A glutamate sits in a loop of the target, an Lcl C-terminal domain-containing protein, placing a negative charge in a binding site that also offers threonines, aromatic rings and basic side chains. A 65-residue minibinder meets this site with its first and second helices.

Target sequence: MSRTCQTTVCCLLVLLPLSGNAQTCWIKTITATTPTARFTSFNNGTVLDKYTGLIWKKCSEGQQWNAASHTCHFFATAYNWQEALQQAQTVNSSTGFAGYKDWRVPNIKELNTLLEEQCEDPAINLTVFPTTPGKVFWSSSPHAGSGTNAWGVDFYYGYPSGQNPKDNYYTQVRLVRGGQ

Starting binder: MSKVDRDLKKKMQHYIDTYKDLKADGKADPYVVAMARQNLKNGYELYKEEGDDKEVEKKAKELLK

Predicted starting complex, target first:
Amino acid sequence: MSRTCQTTVCCLLVLLPLSGNAQTCWIKTITATTPTARFTSFNNGTVLDKYTGLIWKKCSEGQQWNAASHTCHFFATAYNWQEALQQAQTVNSSTGFAGYKDWRVPNIKELNTLLEEQCEDPAINLTVFPTTPGKVFWSSSPHAGSGTNAWGVDFYYGYPSGQNPKDNYYTQVRLVRGGQ
Amino acid sequence: MSKVDRDLKKKMQHYIDTYKDLKADGKADPYVVAMARQNLKNGYELYKEEGDDKEVEKKAKELLK
């Protein structure tokens, strides 16, 4: 009689959170504005936008590029406007990124070029810009009609937004170089 | 015209065309029509400040009336 009835199968079924960005795209009704073919991605975590000549970091600030998997790890960091502008200087004053030390916060026109009008949540090409949160991102452009606001782009719904209080702490950053 | 200015104008024209086409399509999803109009409105607000083509700006303004 040998009934130790329990093989404790160590089920290491990690309950993965089923949280994913459920991007919504209207492929049949709205023309894509940032098709993947417009971009040349590099293994160093940068991407050339061939249409504008701008070079972008693929990850949002606060995330970490993984060259082996071509993904952006961790969470994007929220900044107020002064902190956003300082983040570019922080990246440049260390070893830089991808061999460059001339990163900057995009102006509103430059940031607007990344909007994918076909999609929302987020309104960006996720193949090119992996794991981009559906949040507002800062531009370097102050709002001409209001001294307490700066321009950003809402990548949740996909529109330029001029009414972002400079002291808010819920806005993200993507850095750019070139095109000047 | 810079490449970025060309993109801004192209996007403004895209908003105009998209809303006009969806509005004329009697079968378009009402959510998508409303989204296209909101994108036109928001794009127009930026274009007033940063755009360089007054005819495109005027088209957008008229379509929003």

That glutamate is the target's E117. Every structure and effect described here is predicted, and none rests on a binding measurement. Each design changes the current lead, the best binder so far, which at first is the starting sequence.

## Design 1: position 49

The sequence containing E to K at position 49 is predicted to bind much more loosely than the current lead. E49, in helix 2, lies against the target's W151 and hydrogen-bonds to it. Lysine still touches the ring but cannot accept a hydrogen bond, which probably explains the loss.

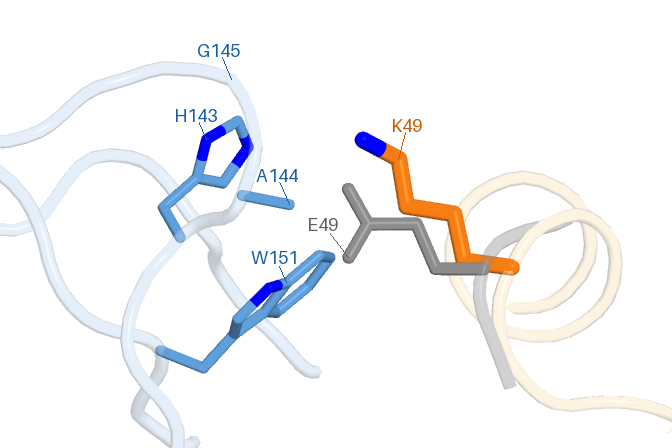
E to K at position 49 beside target H143, A144 and W151, with the old side chain gray, the new one orange and target residues blue. Each close-up shows one of several predicted models, with close polar atoms joined by dashes; the discussion ignores those that don't recur across predictions.

## Design 2: positions 4 and 49

Introducing V to D at position 4 and E to D at position 49 sharply lowers predicted affinity. No reliable binding arrangement emerges. V4, in helix 1, normally nestles against target T52, K109 and E110, where a carboxylate may be costly to bury, and the shorter D49 may not reach target W151. Either change could be responsible.

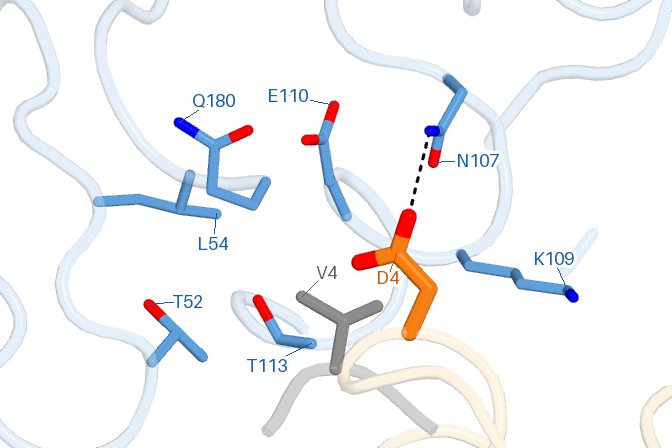
V to D at position 4 among target T52, L54, K109 and E110.

## Design 3: positions 43 and 46

Here G to K at position 43 and L to M at position 46 render the modelled binder far less sticky. In helix 2, K43 gains a salt bridge to target E117, while M46 loses leucine's contact with target I108. The new ion pair appears unable to offset the altered packing or the added bulk in place of glycine.

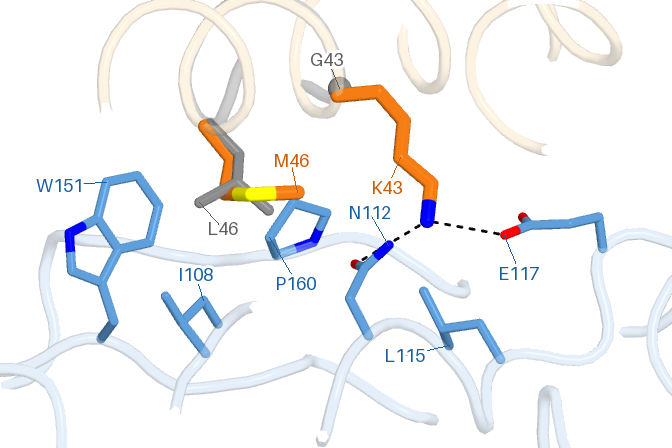
G to K at position 43 and L to M at position 46, with target I108, E117, W151 and P160.

## Design 4: position 45

Predicted binding after E to I at position 45 is worse than that of the current lead. Both side chains only graze target W151 from helix 2, so the contacts do not explain the decline.

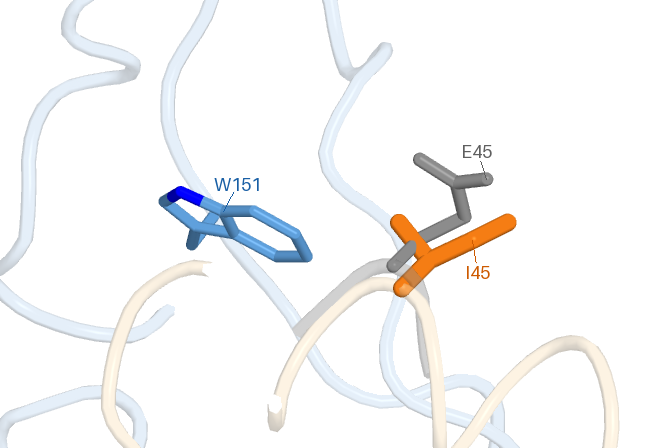
E to I at position 45 near target W151.

## Design 5: positions 31 and 42

The sequence containing Y to F at position 31 and N to V at position 42 is expected to bind more loosely. Y31, in helix 2, rests on target W26 and hydrogen-bonds to target E120. Phenylalanine lacks the hydroxyl and makes no lasting contact. V42 touches target Y159 and P160, but binder D7 loses its salt bridge to target R38. The missing hydroxyl is a plausible cause, though it is not tested alone.

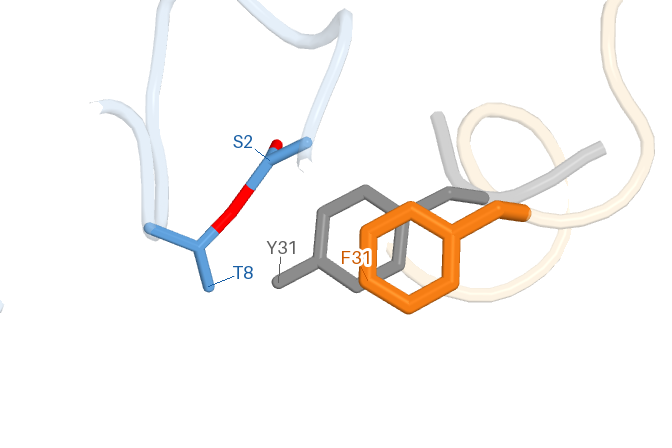
Y to F at position 31, with the old binder laid onto the new pose and target S2 and T8 drawn.

## Design 6: positions 6 and 7

Introducing R to E at position 6 and D to G at position 7 greatly lowers computed affinity. The binder's placement becomes uncertain. R6 only brushes target Y51, whereas D7 pairs with target R38 and lies against Y51 and T113. Glycine removes that side chain and tends to destabilize helices, although the charge reversal next door may contribute.

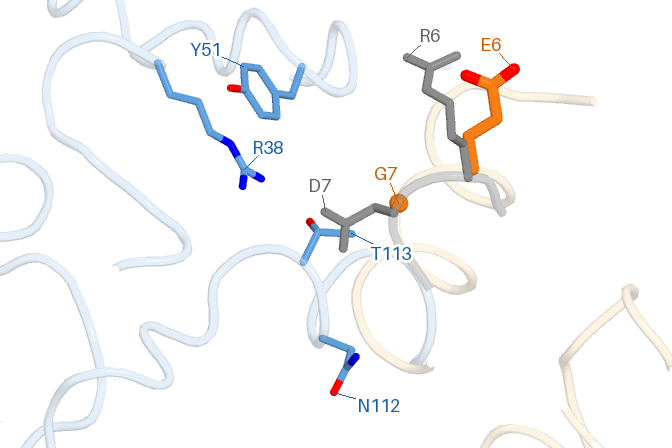
R to E at position 6 and D to G at position 7, with target R38, Y51 and T113.

## Design 7: positions 8 and 32

Together, L to D at position 8 and V to A at position 32 make the binder much less sticky in the prediction. D8 still touches target K109 but forms no salt bridge, suggesting that this spot suits a nonpolar group. The smaller A32 gives up target W26 and I30 for T29.

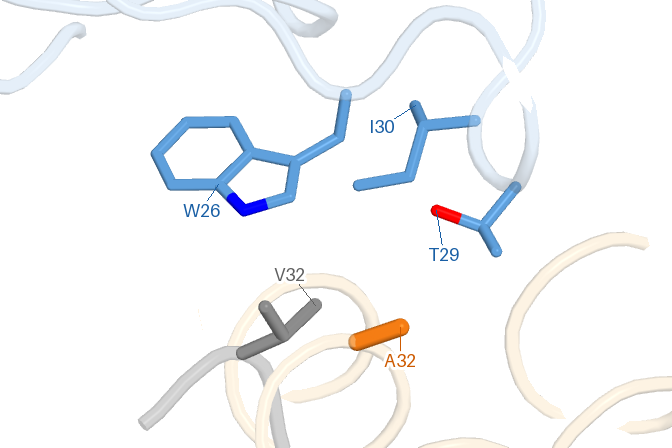
V to A at position 32 near target W26, T29 and I30.

## Design 8: positions 4 and 6

Computed binding after V to A at position 4 and R to K at position 6 is far worse than that of the current lead. The model finds no convincing way to seat the binder. Position 6 is peripheral and keeps its charge, so the likelier cause is trimming the valine that fits against target T52, K109 and E110.

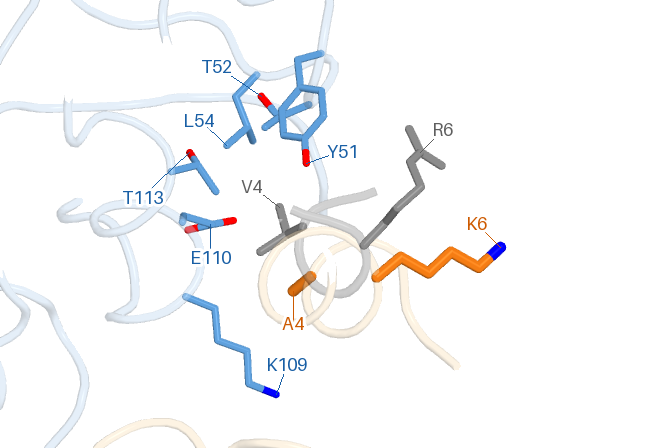
V to A at position 4 and R to K at position 6, with target Y51, T52, K109 and E110.

## Design 9: positions 31 and 46

The sequence containing Y to K at position 31 and L to I at position 46 binds far more loosely in the model. K31 lets go of target W26 and E120, and binder V32 also leaves W26. I46 keeps target I108 and P160 but misses W151. Reduced packing against these tryptophans probably accounts for the result.

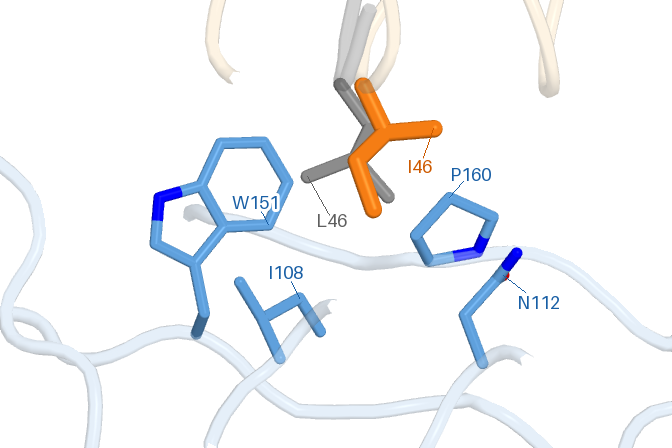
L to I at position 46 among target I108, N112, W151 and P160.

## Design 10: position 42

Introducing N to R at position 42 markedly lowers predicted affinity. Arginine keeps the contact with target Y159 and even adds a hydrogen bond to it, while binder V32 loses target I30. These contacts offer no clear explanation, but the length or positive charge of arginine may be unsuitable.

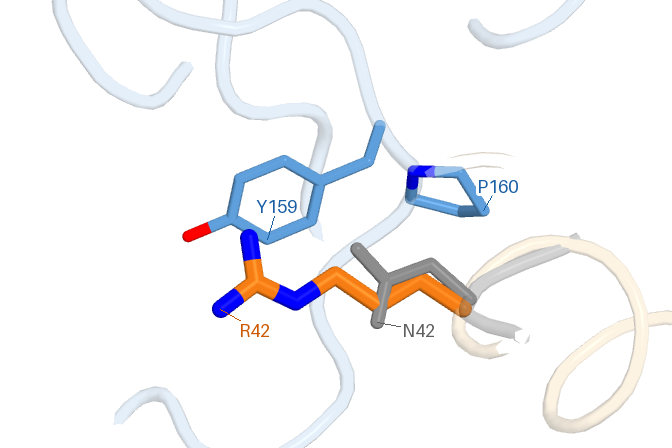
N to R at position 42 beside target Y159 and P160.

## Design 11: position 42 again

In this design, N to E at position 42 renders the modelled binder stickier, and it becomes the current lead. Glutamate lies against target Y159 as asparagine does, while binder Q38 gains contact with that ring and binder K11 with target E117. The contrast with arginine suggests a preference for negative charge, although no salt bridge appears. Binder V32 loses target I30 here too, so that contact seems dispensable.

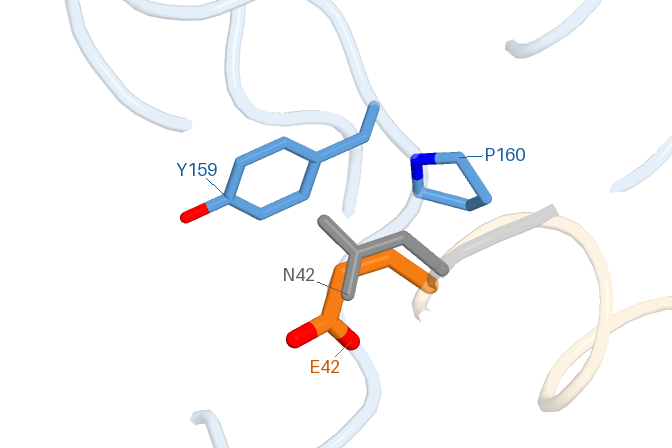
N to E at position 42 beside target Y159 and P160.

## Design 12: positions 8 and 11

Predicted binding after L to F at position 8 and K to L at position 11 is better than that of the current lead, and both helix 1 changes are carried forward. The larger F8 reaches target N112 as well as K109. L11 keeps lysine's contacts with target N112, L115 and E117 without holding a positive charge near target R38. Broader packing and relief of repulsion may both help. Binder N39 also gains a hydrogen bond to target E117.

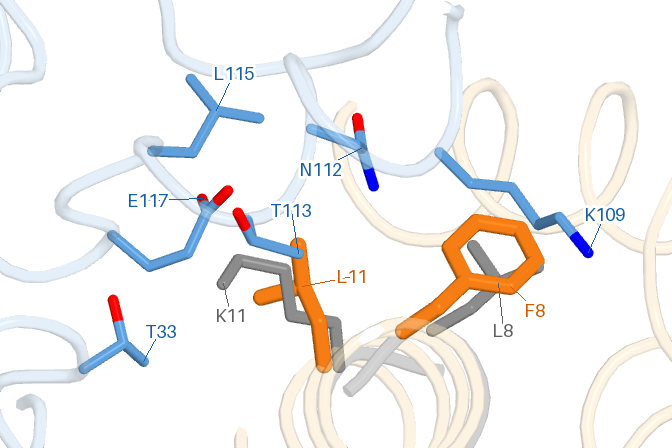
L to F at position 8 and K to L at position 11, with target K109, N112, L115 and E117.

## Design 13: position 2

The sequence containing S to A at position 2 is predicted to bind more loosely. Neither residue at this loop position holds a contact with the target, so the interface gives no explanation. Serine often caps the start of a helix, and may do so here.

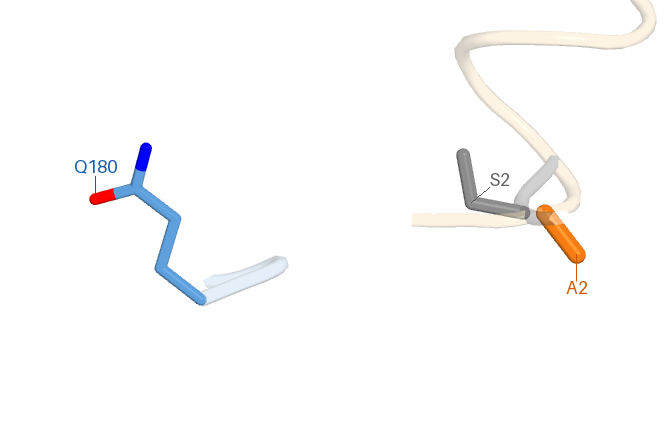
S to A at position 2 near target Q180.

## Design 14: positions 39 and 46

Introducing N to E at position 39 and L to W at position 46 steeply lowers expected affinity. The complex can no longer be modelled with confidence. Glutamate puts a like charge where N39 hydrogen-bonds to target E117, and tryptophan may overfill the space by target I108, W151 and P160. The effects cannot be separated.

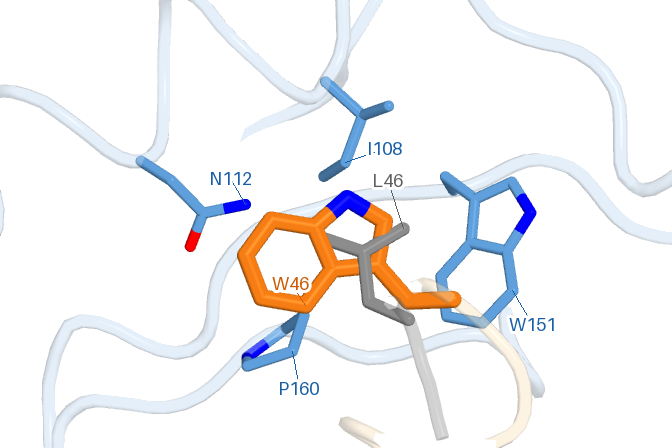
L to W at position 46 among target I108, N112, W151 and P160.

## Design 15: positions 15 and 42

Here Y to R at position 15 and E to N at position 42 leave the modelled binder about as sticky as before, and neither is kept. R15, in helix 1, replaces tyrosine's hydrogen bond to target E117 with a salt bridge and hydrogen-bonds to target N112, but binder N39 loses target E117 and Y159. N42 still touches Y159 while undoing an earlier improvement, so gains and losses may cancel.

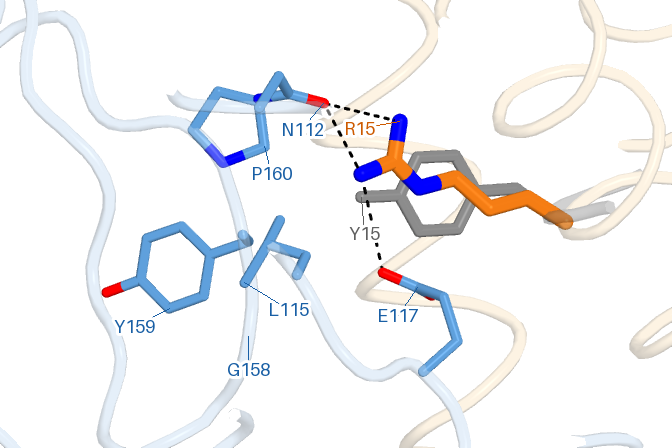
Y to R at position 15, with target N112, E117, G158 and Y159.

## Design 16: position 45

Computed binding after E to A at position 45 is on par with that of the current lead, which stays in place. Alanine drops the glancing contact with target W151. Glutamate thus seems unnecessary here, and the earlier penalty for isoleucine may reflect its branched shape, which suits a helix less well.

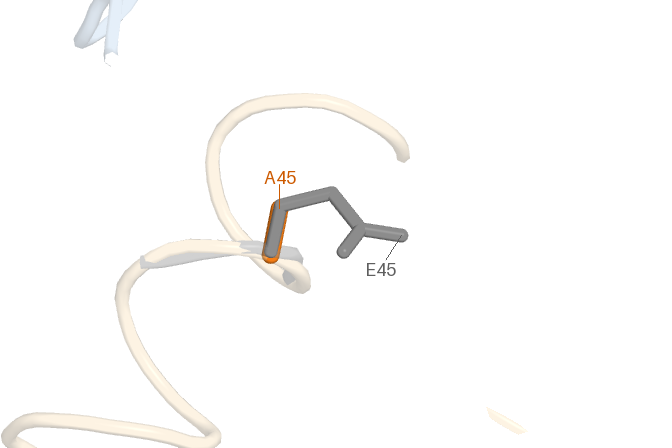
E to A at position 45, with no target residue close enough to draw.

## Design 17: positions 7 and 14

The sequence containing D to E at position 7 and H to K at position 14 is predicted to bind more tightly, and becomes the current lead. K14, in helix 1, keeps histidine's contacts with target T31 and T33, and adds a salt bridge to E117 and a hydrogen bond to the T31 backbone. E7 lies against target Y51, T52 and T113 but gives up the salt bridge to R38. Binder T18 takes over from Y15 and N39 in hydrogen-bonding to target E117. The new lysine bonds could explain the gain, but neither change is tested alone.

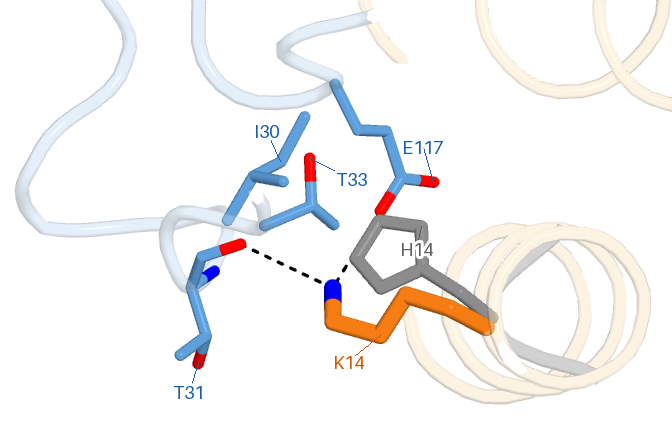
H to K at position 14, with target I30, T31, T33 and E117.

## The resulting binder

Design 17 is the best overall, with predicted binding far better than that of the start. Its new residues are E7, F8, L11, K14 and E42.

Final sequence: MSKVDREFKKLMQKYIDTYKDLKADGKADPYVVAMARQNLKEGYELYKEEGDDKEVEKKAKELLK

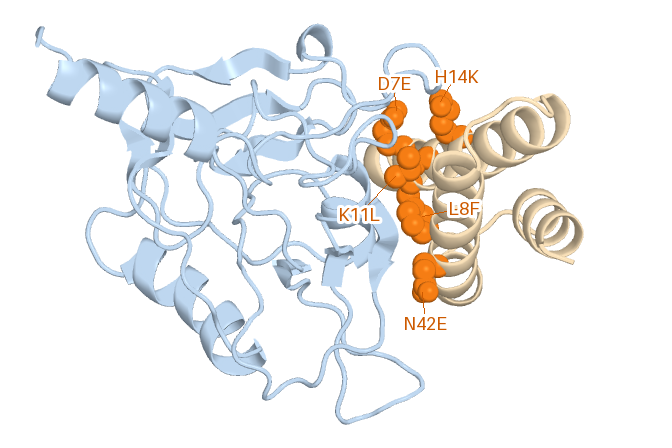
The whole final complex, with the target pale blue, the binder pale orange and side chains that differ from the start as orange spheres.

## What the target wants

Along helix 1, the predictions favor a nonpolar strip: valine at position 4 against target T52, L54, K109 and E110, phenylalanine at 8 against K109 and N112, and leucine at 11 against T33, N112 and L115. Acidic residues border it, with binder D5 pairing with target K109 and binder E7 fitting without a salt bridge. Around target E117, the favored arrangement has lysine at 14, tyrosine at 15 and a hydrogen-bonding threonine at 18.

Along helix 2, they favor tyrosine at 31 for target W26 and E120, asparagine at 39 and glutamate at 42 beside target Y159, and leucine at 46 against target I108, W151 and P160. Glutamate is also preferred to lysine at 49, although its contact with W151 is absent from the final interface.

The predictions argue directly against alanine at 2, arginine at 42 and isoleucine at 45. With less certainty, because the changes come in pairs, they disfavor shrinking or charging V4, glycine at 7, an acid at 8 or 39, and replacing Y31 or L46. An added salt bridge to target E117 does not by itself ensure better predicted binding, and its value appears to depend on the packing around it.